# Side-chain changes in a minibinder against Mesoplasma dihydrofolate reductase

The target was dihydrofolate reductase, an enzyme of folate metabolism, from an unclassified Mesoplasma.

Target sequence: MITLIWAQTKKKVIGKDHQLPWKLVDEMKHFQQQTLNKSVLMGRKTWDALHIQPLPGRKNIVLTHQSRNNFPHQVEVITNLDSFLEQYTNQVEELMIIGGREVFDQVIKKANKLVVSIIDQDYPGDTYAPEIDPKVWKVVETKVYPEFSVYTFLRI

Starting binder, 65 residues: LEELLKGFSPEELSDVAIVVYFALSSGLSEKERKELRRFLNENFTDEQKERVRAVIEEVMKKRSQ

Here is the predicted structure of the unmutated complex.
């Protein structure tokens, strides 16, 4: 099971200057609840943006060509995304893809589920979410919070 | 930093990471600060909050060097 998880504005902004433009504790708690006790895969820039490394309570996997020696021993470093993703193809165990945009673009074609937070307020940004093709993805669940809503998509 | 994080459960450590992210953010609004205080009170004891403050200070110290 391969799942992409991200938060965006209605205009698809996901970042500005390598950070989130919004500051919503309940959205970050939602992210934690969806990812805790699972494997999380991220690019190097997303890893570098973490203030606590690795993300606690999750197996961290970083896609990078950097030396293995730059990373804590409990972090898995990979250079070949497609071969790594085969472990989760047709499997019950869930791999959470947490960013950034380049990793989302590479994985979305193989993903089974999207978990997308839509932030109610507009924010300017420099990084955007991938397109969600409605011919491929169907909303199966919506959860409304005061300042954002979470949409769960399954592949049709 | 590792010593300061000893004894927290995985979920508590993940809550610490949320707090650190927001504490290192500049320009929190009054509403955002109120929401962060609510989050701290819901997820940590008074003793744990003191440890969380120490974690924030250590992370800030590393970033300024």
């Amino acid at each position: 099971m391969i799942t992409l998880i991200w938060a965006q504005t209605k205009k698809k902004v996901i970042g500005k200057d390598h950070q989130l433009p919004w500051k919503l504790v309940d959205e970050m708690k939602h992210f934690q609840q969806q990812t805790l006790n699972k494997s999380v895969l991220m690019g190097r820039k997303t890893w570098d943006a973490l203030h606590i490394q690795p993300l606690p309570g999750r197996k961290n996997i970083v896609l990078t060509h950097q030396s293995r020696n730059n990373f804590p021993h409990q972090v898995e470093v990979i250079t070949n995304l497609d071969s790594f993703l085969e472990q989760y193809t047709n499997q019950v165990e869930e791999l959470m893809i947490i960013g950034g945009r380049e990793v989302f673009d590479q994985v979305i074609k193989k993903a089974n589920k999207l978990v997308v937070s839509i932030i109610d307020q507009d924010y300017p940004g420099d990084t955007y979410a991938p397109e969600i093709d409605p011919k491929v993805w169907k909303v199966v669940e919506t959860k409304v919070y005061p300042e954002f809503s979470v949409y769960t998509f399954l592949r049709i | 930093l590792e010593e300061l994080l000893k004894g927290f459960s995985p979920e508590e450590l993940s809550d610490v990471a949320i707090v650190v992210y927001f504490a290192l953010s500049s320009g929190l609004s009054e509403k955002e600060r109120k929401e962060l205080r609510r989050f701290l009170n819901e997820n940590f004891t008074d003793e744990q909050k003191e440890r969380v403050r120490a974690v924030i200070e250590e992370v800030m110290k590393k970033r300024s060097q």

The site combined a target helix bearing Val25, Asp26, Met28, Lys29 and Gln32 with loop residues including Lys23, His51, Ile52, Pro56, Arg58 and Glu147. All structures and binding outcomes were computed, with no affinity measurements behind them. Each variant changed the binder and was compared with the current lead, initially the starting design.

## 1. L36F

Binder Leu36, in helix 2, grazed target Val25. L36F ranked worse and was dropped. Phenylalanine added bulk without improving that contact, and hydrogen bonds from binder Ser14 to target Gln32 and binder Ser26 to target Lys23 disappeared.

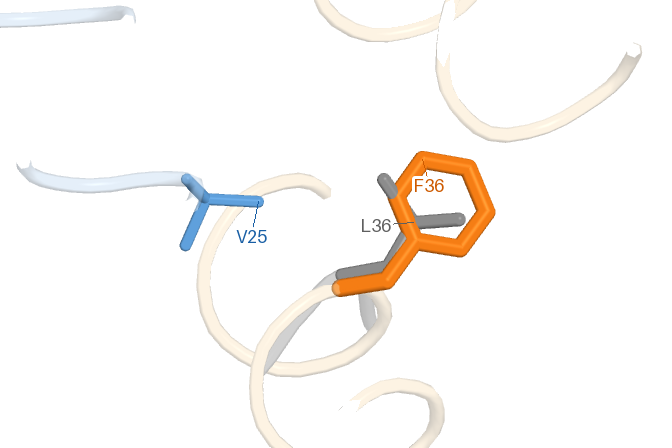
L36F near target Val25, with the old side chain gray, the new one orange and target residues blue. Here and below, any dashes link polar atoms that lie close in one sampled model; some don't hold up in repeat predictions, and the text doesn't count them.

## 2. Y21H

Binder Tyr21, in helix 1, lay against target Met28 and His51. Y21H was predicted to be neutral and was not kept. Histidine retained both contacts, suggesting that a smaller ring sufficed, although binder Ser14 lost its bond to target Gln32.

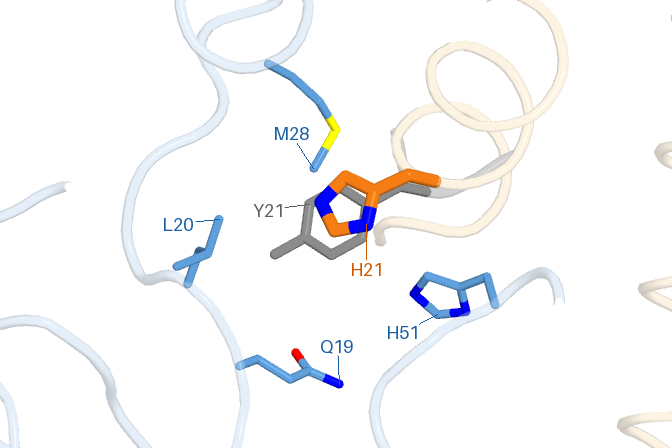
Y21H with target Gln19, Leu20, Met28 and His51.

## 3. P10N

Binder Pro10, in helix 1, brushed target Leu36 and Gly57. P10N ranked about the same and was not adopted. Asparagine settled against Gly57, so this edge apparently tolerated a polar residue.

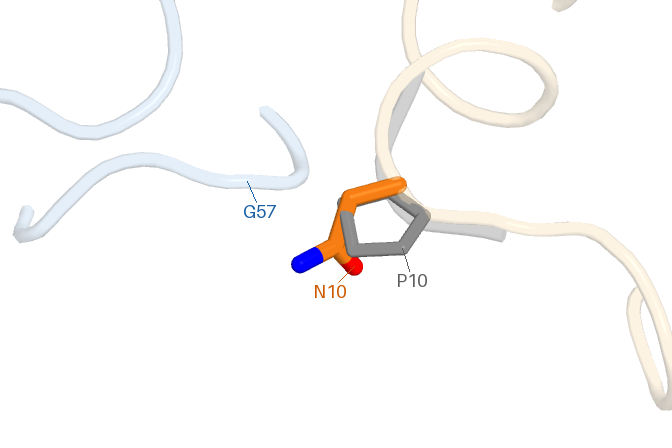
P10N beside target Gly57.

## 4. E35D

Binder Glu35, in helix 2, sat near the like-charged target Asp26. E35D was predicted to be beneficial and became the current lead. The shorter side chain probably eased that repulsion, although it now lay near another acid, target Glu147.

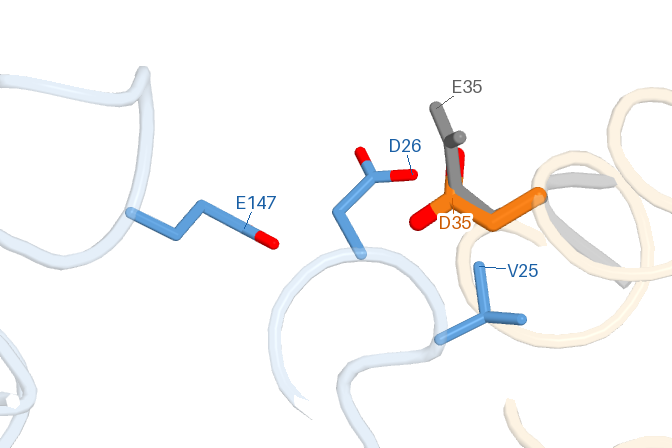
E35D with target Val25, Asp26 and Glu147.

## 5. V52A

Binder Val52, in helix 3, had no stable target contact. V52A ranked far worse and was discarded. Alanine had none either, but binder Ser14 lost its bond to target Gln32. The smaller residue may have loosened the binder's own packing.

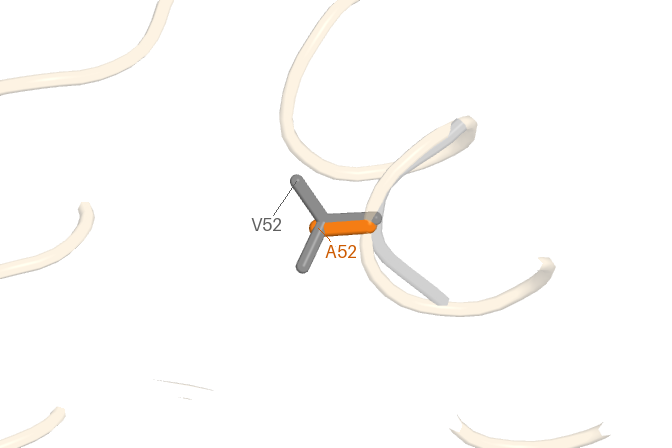
V52A, with no target residue close enough to draw.

## 6. E11M, I18A and L28V

In helix 1, binder Glu11 formed a salt bridge with target Lys29 and touched Leu36, while binder Ile18 contacted target Met28, Lys29 and Gln32. Binder loop residue Leu28 met target Lys23. The predicted effect was strongly negative, and the variant was dropped.

Met11 lost the bridge, Ala18 reached only Met28, and Val28 still met Lys23. Reduced coverage of the target helix plausibly outweighed new hydrogen bonds elsewhere, but no change was isolated.

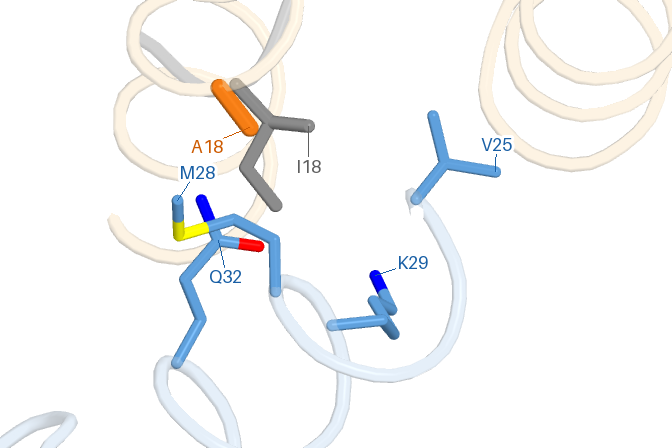
I18A with target Val25, Met28, Lys29 and Gln32.

## 7. L5M

Binder Leu5, in a loop, made no lasting target contact. L5M was predicted to be neutral and was set aside. Methionine reached target Ile52, and binder Arg63 gained a hydrogen bond to target His51, without evident benefit.

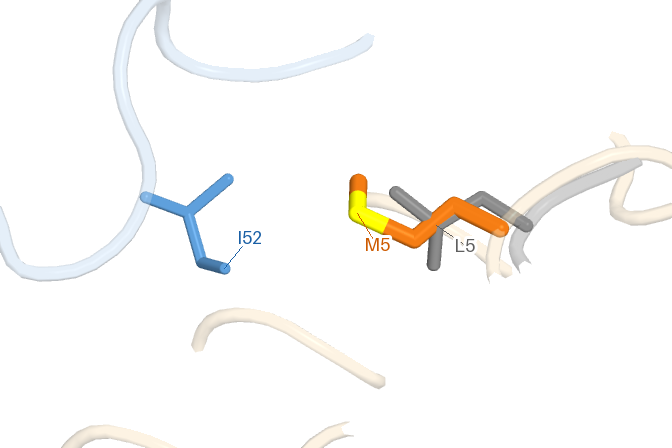
L5M near target Ile52.

## 8. L13F, L24M and E32Y

Binder Leu13 and Leu24, in helix 1, rested on target Pro56 and His51, respectively, and binder Glu32, in helix 2, on target Lys23. The variant was predicted to bind much more weakly and was discarded. Phe13 and Tyr32 kept their partners, but Met24 only skimmed His51 and binder Leu28 left Lys23. The bulkier rings may have disturbed neighboring packing.

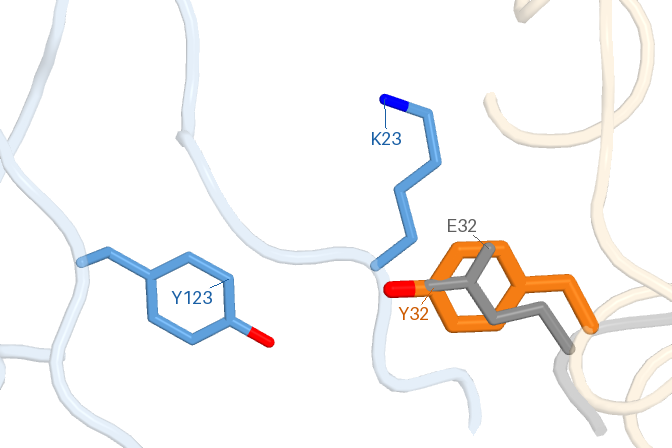
E32Y with target Lys23 and Tyr123.

## 9. E11Q, S25G and E32R

Binder Glu11 paired with target Lys29, while binder loop residue Ser25 and Glu32 both contacted target Lys23. This variant ranked worse and was not kept. Arg32 bonded to the Lys23 backbone and formed a salt bridge with target Glu147. However, uncharged Gln11 lost its bridge, Gly25 scarcely reached Lys23, and binder Ser26 and Leu28 lost their hold on it, perhaps outweighing the gains.

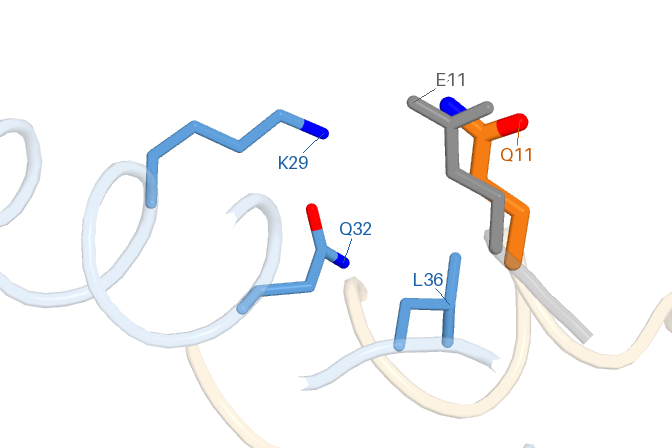
E11Q with target Lys29, Gln32 and Leu36.

## 10. A17I, K31Y and E32K

Binder Ala17, in helix 1, touched target Ile52 and Pro56. In helix 2, binder Lys31 paired with target Glu147, and binder Glu32 met target Lys23. The combination was predicted to be highly deleterious and was dropped.

Ile17 kept only Pro56. Lys32 bonded to the Lys23 backbone and took over the Glu147 bridge from position 31. Binder Glu11 lost its bridge and binder Ser14 both its hydrogen bonds, suggesting that helix 1 sat less well.

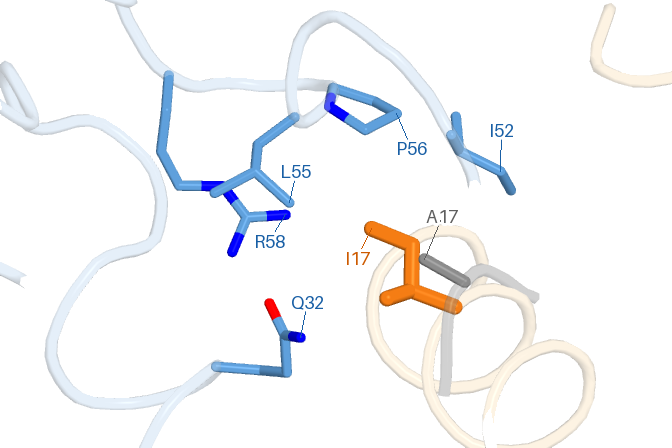
A17I with target Gln32, Ile52, Leu55, Pro56 and Arg58.

## 11. E32A

Binder Glu32 leaned on target Lys23. E32A left the ranking essentially unchanged and was not adopted. Alanine hardly reached Lys23, and binder Ser26 lost its bond there, while binder Lys31 gained packing against target Glu147. The acid appeared dispensable.

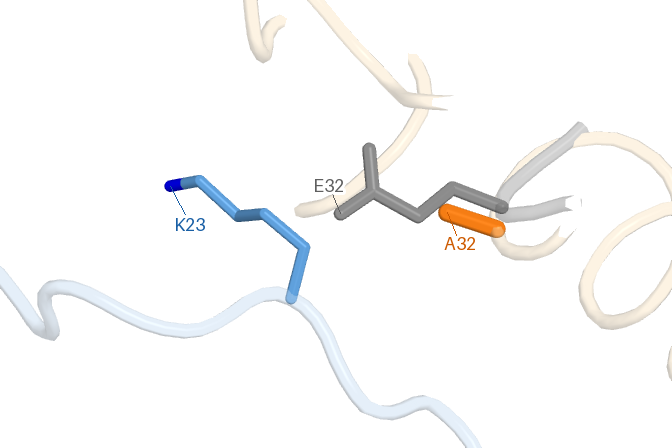
E32A beside target Lys23.

## 12. P10A, E32P and N43F

Binder Pro10 grazed target Leu36, Pro56 and Gly57, binder Glu32 contacted target Lys23, and binder Asn43, in helix 2, brushed target Lys29. The predicted effect was negative, and the current lead stayed. Ala10 remained peripheral, Pro32 still met Lys23, and Phe43 lay against Lys29. Proline may have strained helix 2, though its effect was not isolated.

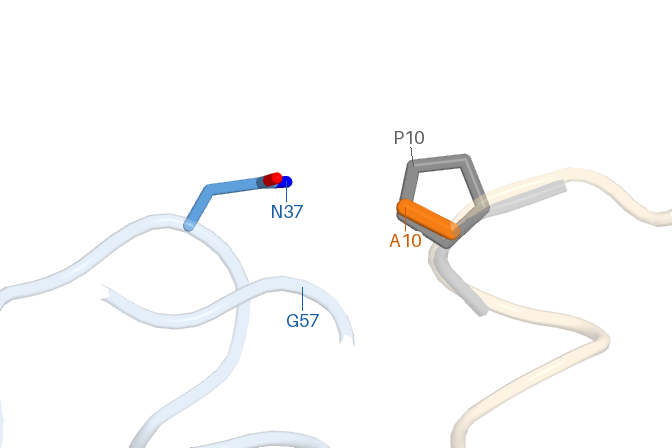
P10A with target Asn37 and Gly57.

## 13. S14Q, D35E and R63K

Binder Ser14, in helix 1, hydrogen-bonded to target Gln32 and Arg58. Binder Asp35 lay near target Glu147, and binder Arg63, in helix 3, grazed target His51. The variant ranked far worse and was discarded.

Gln14 kept the Arg58 bond and exchanged the Gln32 bond for one to the target Pro56 backbone, while Lys63 stayed marginal. Binder Glu11 lost its bridge, and binder Ala17 left Pro56. Glu35 returned beside target Asp26, undoing an earlier gain, and crowding at position 14 may have added to the cost.

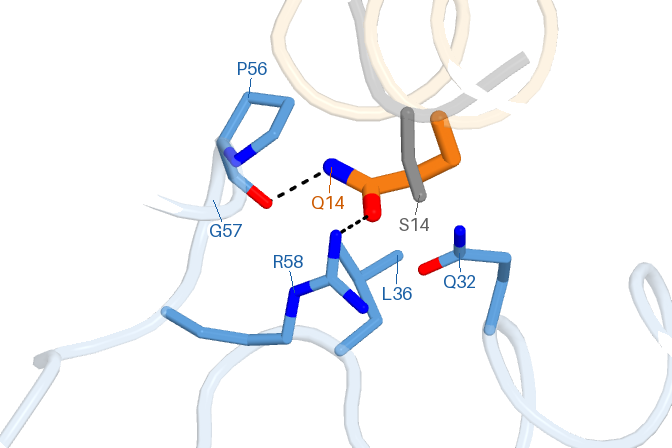
S14Q with target Gln32, Leu36, Pro56, Gly57 and Arg58.

## 14. L5M, P10D and F22V

Binder Leu5 lacked steady contacts, and binder Pro10 skimmed target Leu36, Pro56 and Gly57. Binder Phe22, in helix 1, covered target Lys23, Leu24, Val25 and Met28. The variant was predicted to bind more tightly and became the current lead.

Met5 grazed target Ile52, Asp10 met Gly57, and Val22 retained Lys23 and Met28. Binder Ile18 now reached Val25 and binder Tyr21 reached Lys23, so removing the ring may have let helix 1 settle closer. L5M alone had been neutral, but the other two changes were never separated.

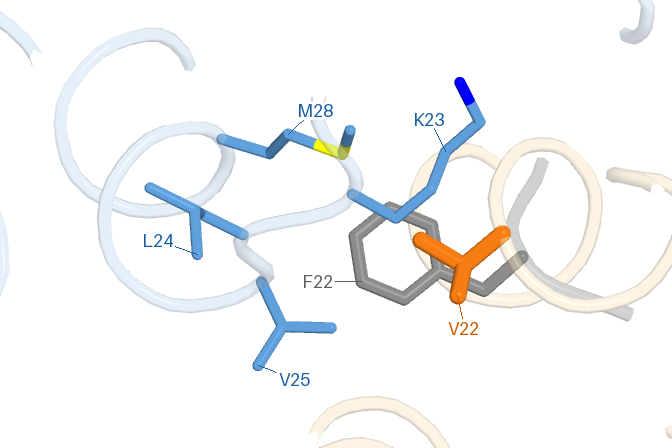
F22V with target Lys23, Leu24, Val25 and Met28.

## 15. A17V

In the current lead, binder Ala17 touched only target Ile52. A17V ranked better and was carried forward. Valine spanned Ile52 and Pro56, probably filling this nonpolar patch better, although binder Glu11 and Asp15 lost hydrogen bonds to target Gln32. The larger isoleucine had missed Ile52, albeit alongside other changes.

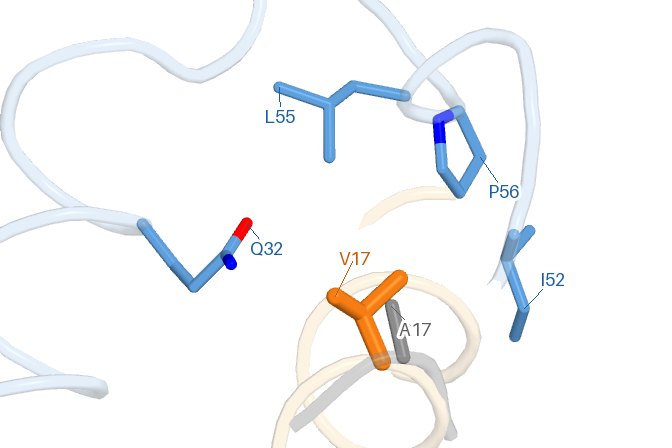
A17V with target Gln32, Ile52, Leu55 and Pro56.

## 16. L13Y, R38H and V55F

Binder Leu13 rested on target Pro56, binder Arg38, in helix 2, formed a salt bridge with target Asp26, and binder Val55, in helix 3, brushed target Ile52. The predicted effect was strongly negative, and the variant was dropped.

The binder shifted position. Tyr13 spread across target Leu36, Pro56 and Gly57, but neither His38 nor Phe55 held a contact, and binder Ser14 left target Gln32. The lost bridge and added bulk could both have contributed.

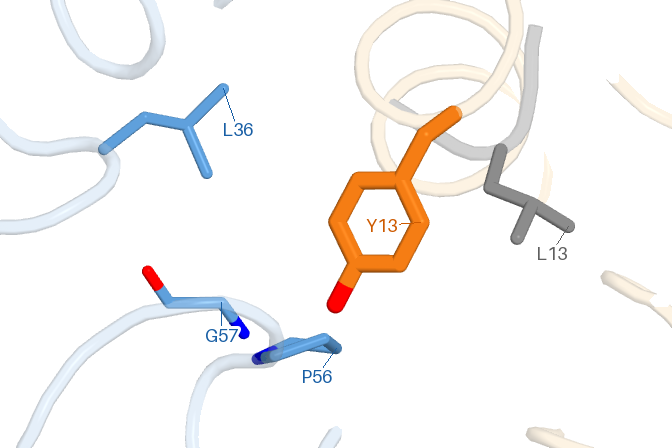
L13Y with target Leu36, Pro56 and Gly57, the old binder overlaid on the new pose.

## 17. V55N

Binder Val55 made only glancing contact with target Ile52. V55N ranked far worse and was not kept. Asparagine lost that contact, and binder Ser14 lost its bonds to target Gln32 and Arg58. A polar residue may have disrupted packing that supported helix 1.

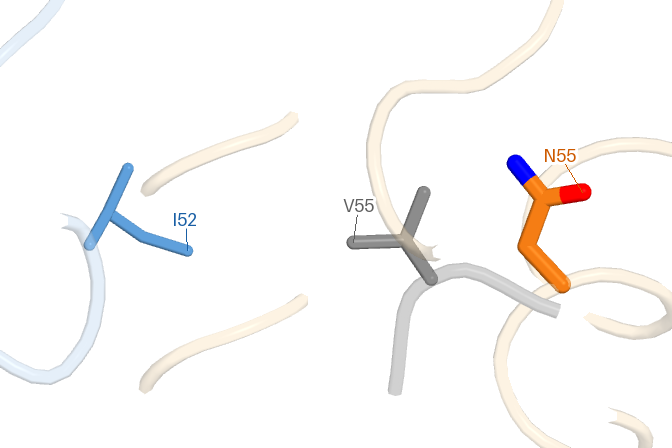
V55N near target Ile52.

## 18. E32L

Binder Glu32 lay against target Lys23. E32L was predicted to be highly deleterious and was discarded. Leucine kept the contact, but binder Val22 and Leu28 lost theirs with Lys23, and binder Ser14 lost its bond to target Gln32. Since alanine was tolerated, awkward bulk seemed a likelier cause than lost charge.

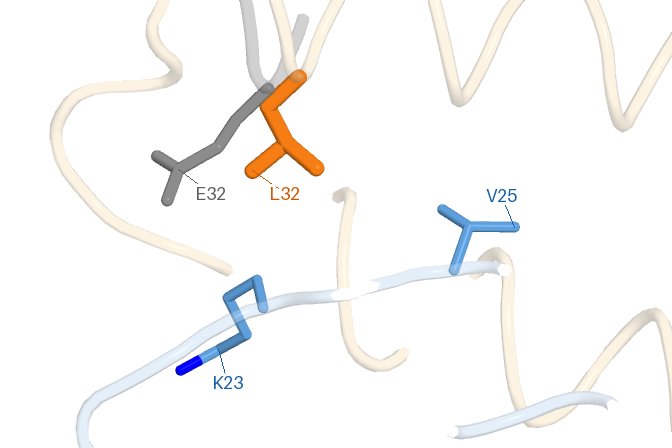
E32L with target Lys23 and Val25.

## The best design and what the predictions favor

Variant 15 was the best overall. Carrying L5M, P10D, A17V, F22V and E35D, it ranked far better than the starting design, with a confidently predicted interface.

Final binder: LEELMKGFSDEELSDVVIVVYVALSSGLSEKERKDLRRFLNENFTDEQKERVRAVIEEVMKKRSQ

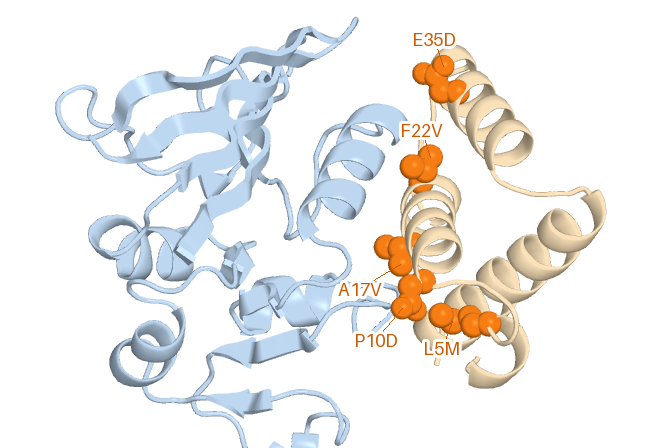
The final complex, with the target pale blue, the binder pale orange and side chains differing from the start as orange spheres.

The predictions favored a closely fitted helix 1. Binder Val17 bridged target Ile52 and Pro56, binder Ile18 and Val22 covered the face around target Met28, and a ring at binder position 21 met Met28 and target His51. The small, polar binder Ser14 bonded to target Gln32 and Arg58. Binder Asp15, Lys31 and Arg38 complemented target Lys29, Glu147 and Asp26, respectively, and aspartate was preferable to glutamate at binder position 35.

The predictions argued against leucine at binder position 32, phenylalanine at 36, and replacing the valines at 52 and 55 with alanine and asparagine, despite their minimal target contact. Aromatics at binder position 13 and removal of salt bridges also accompanied poorer rankings, but only in combination with other changes.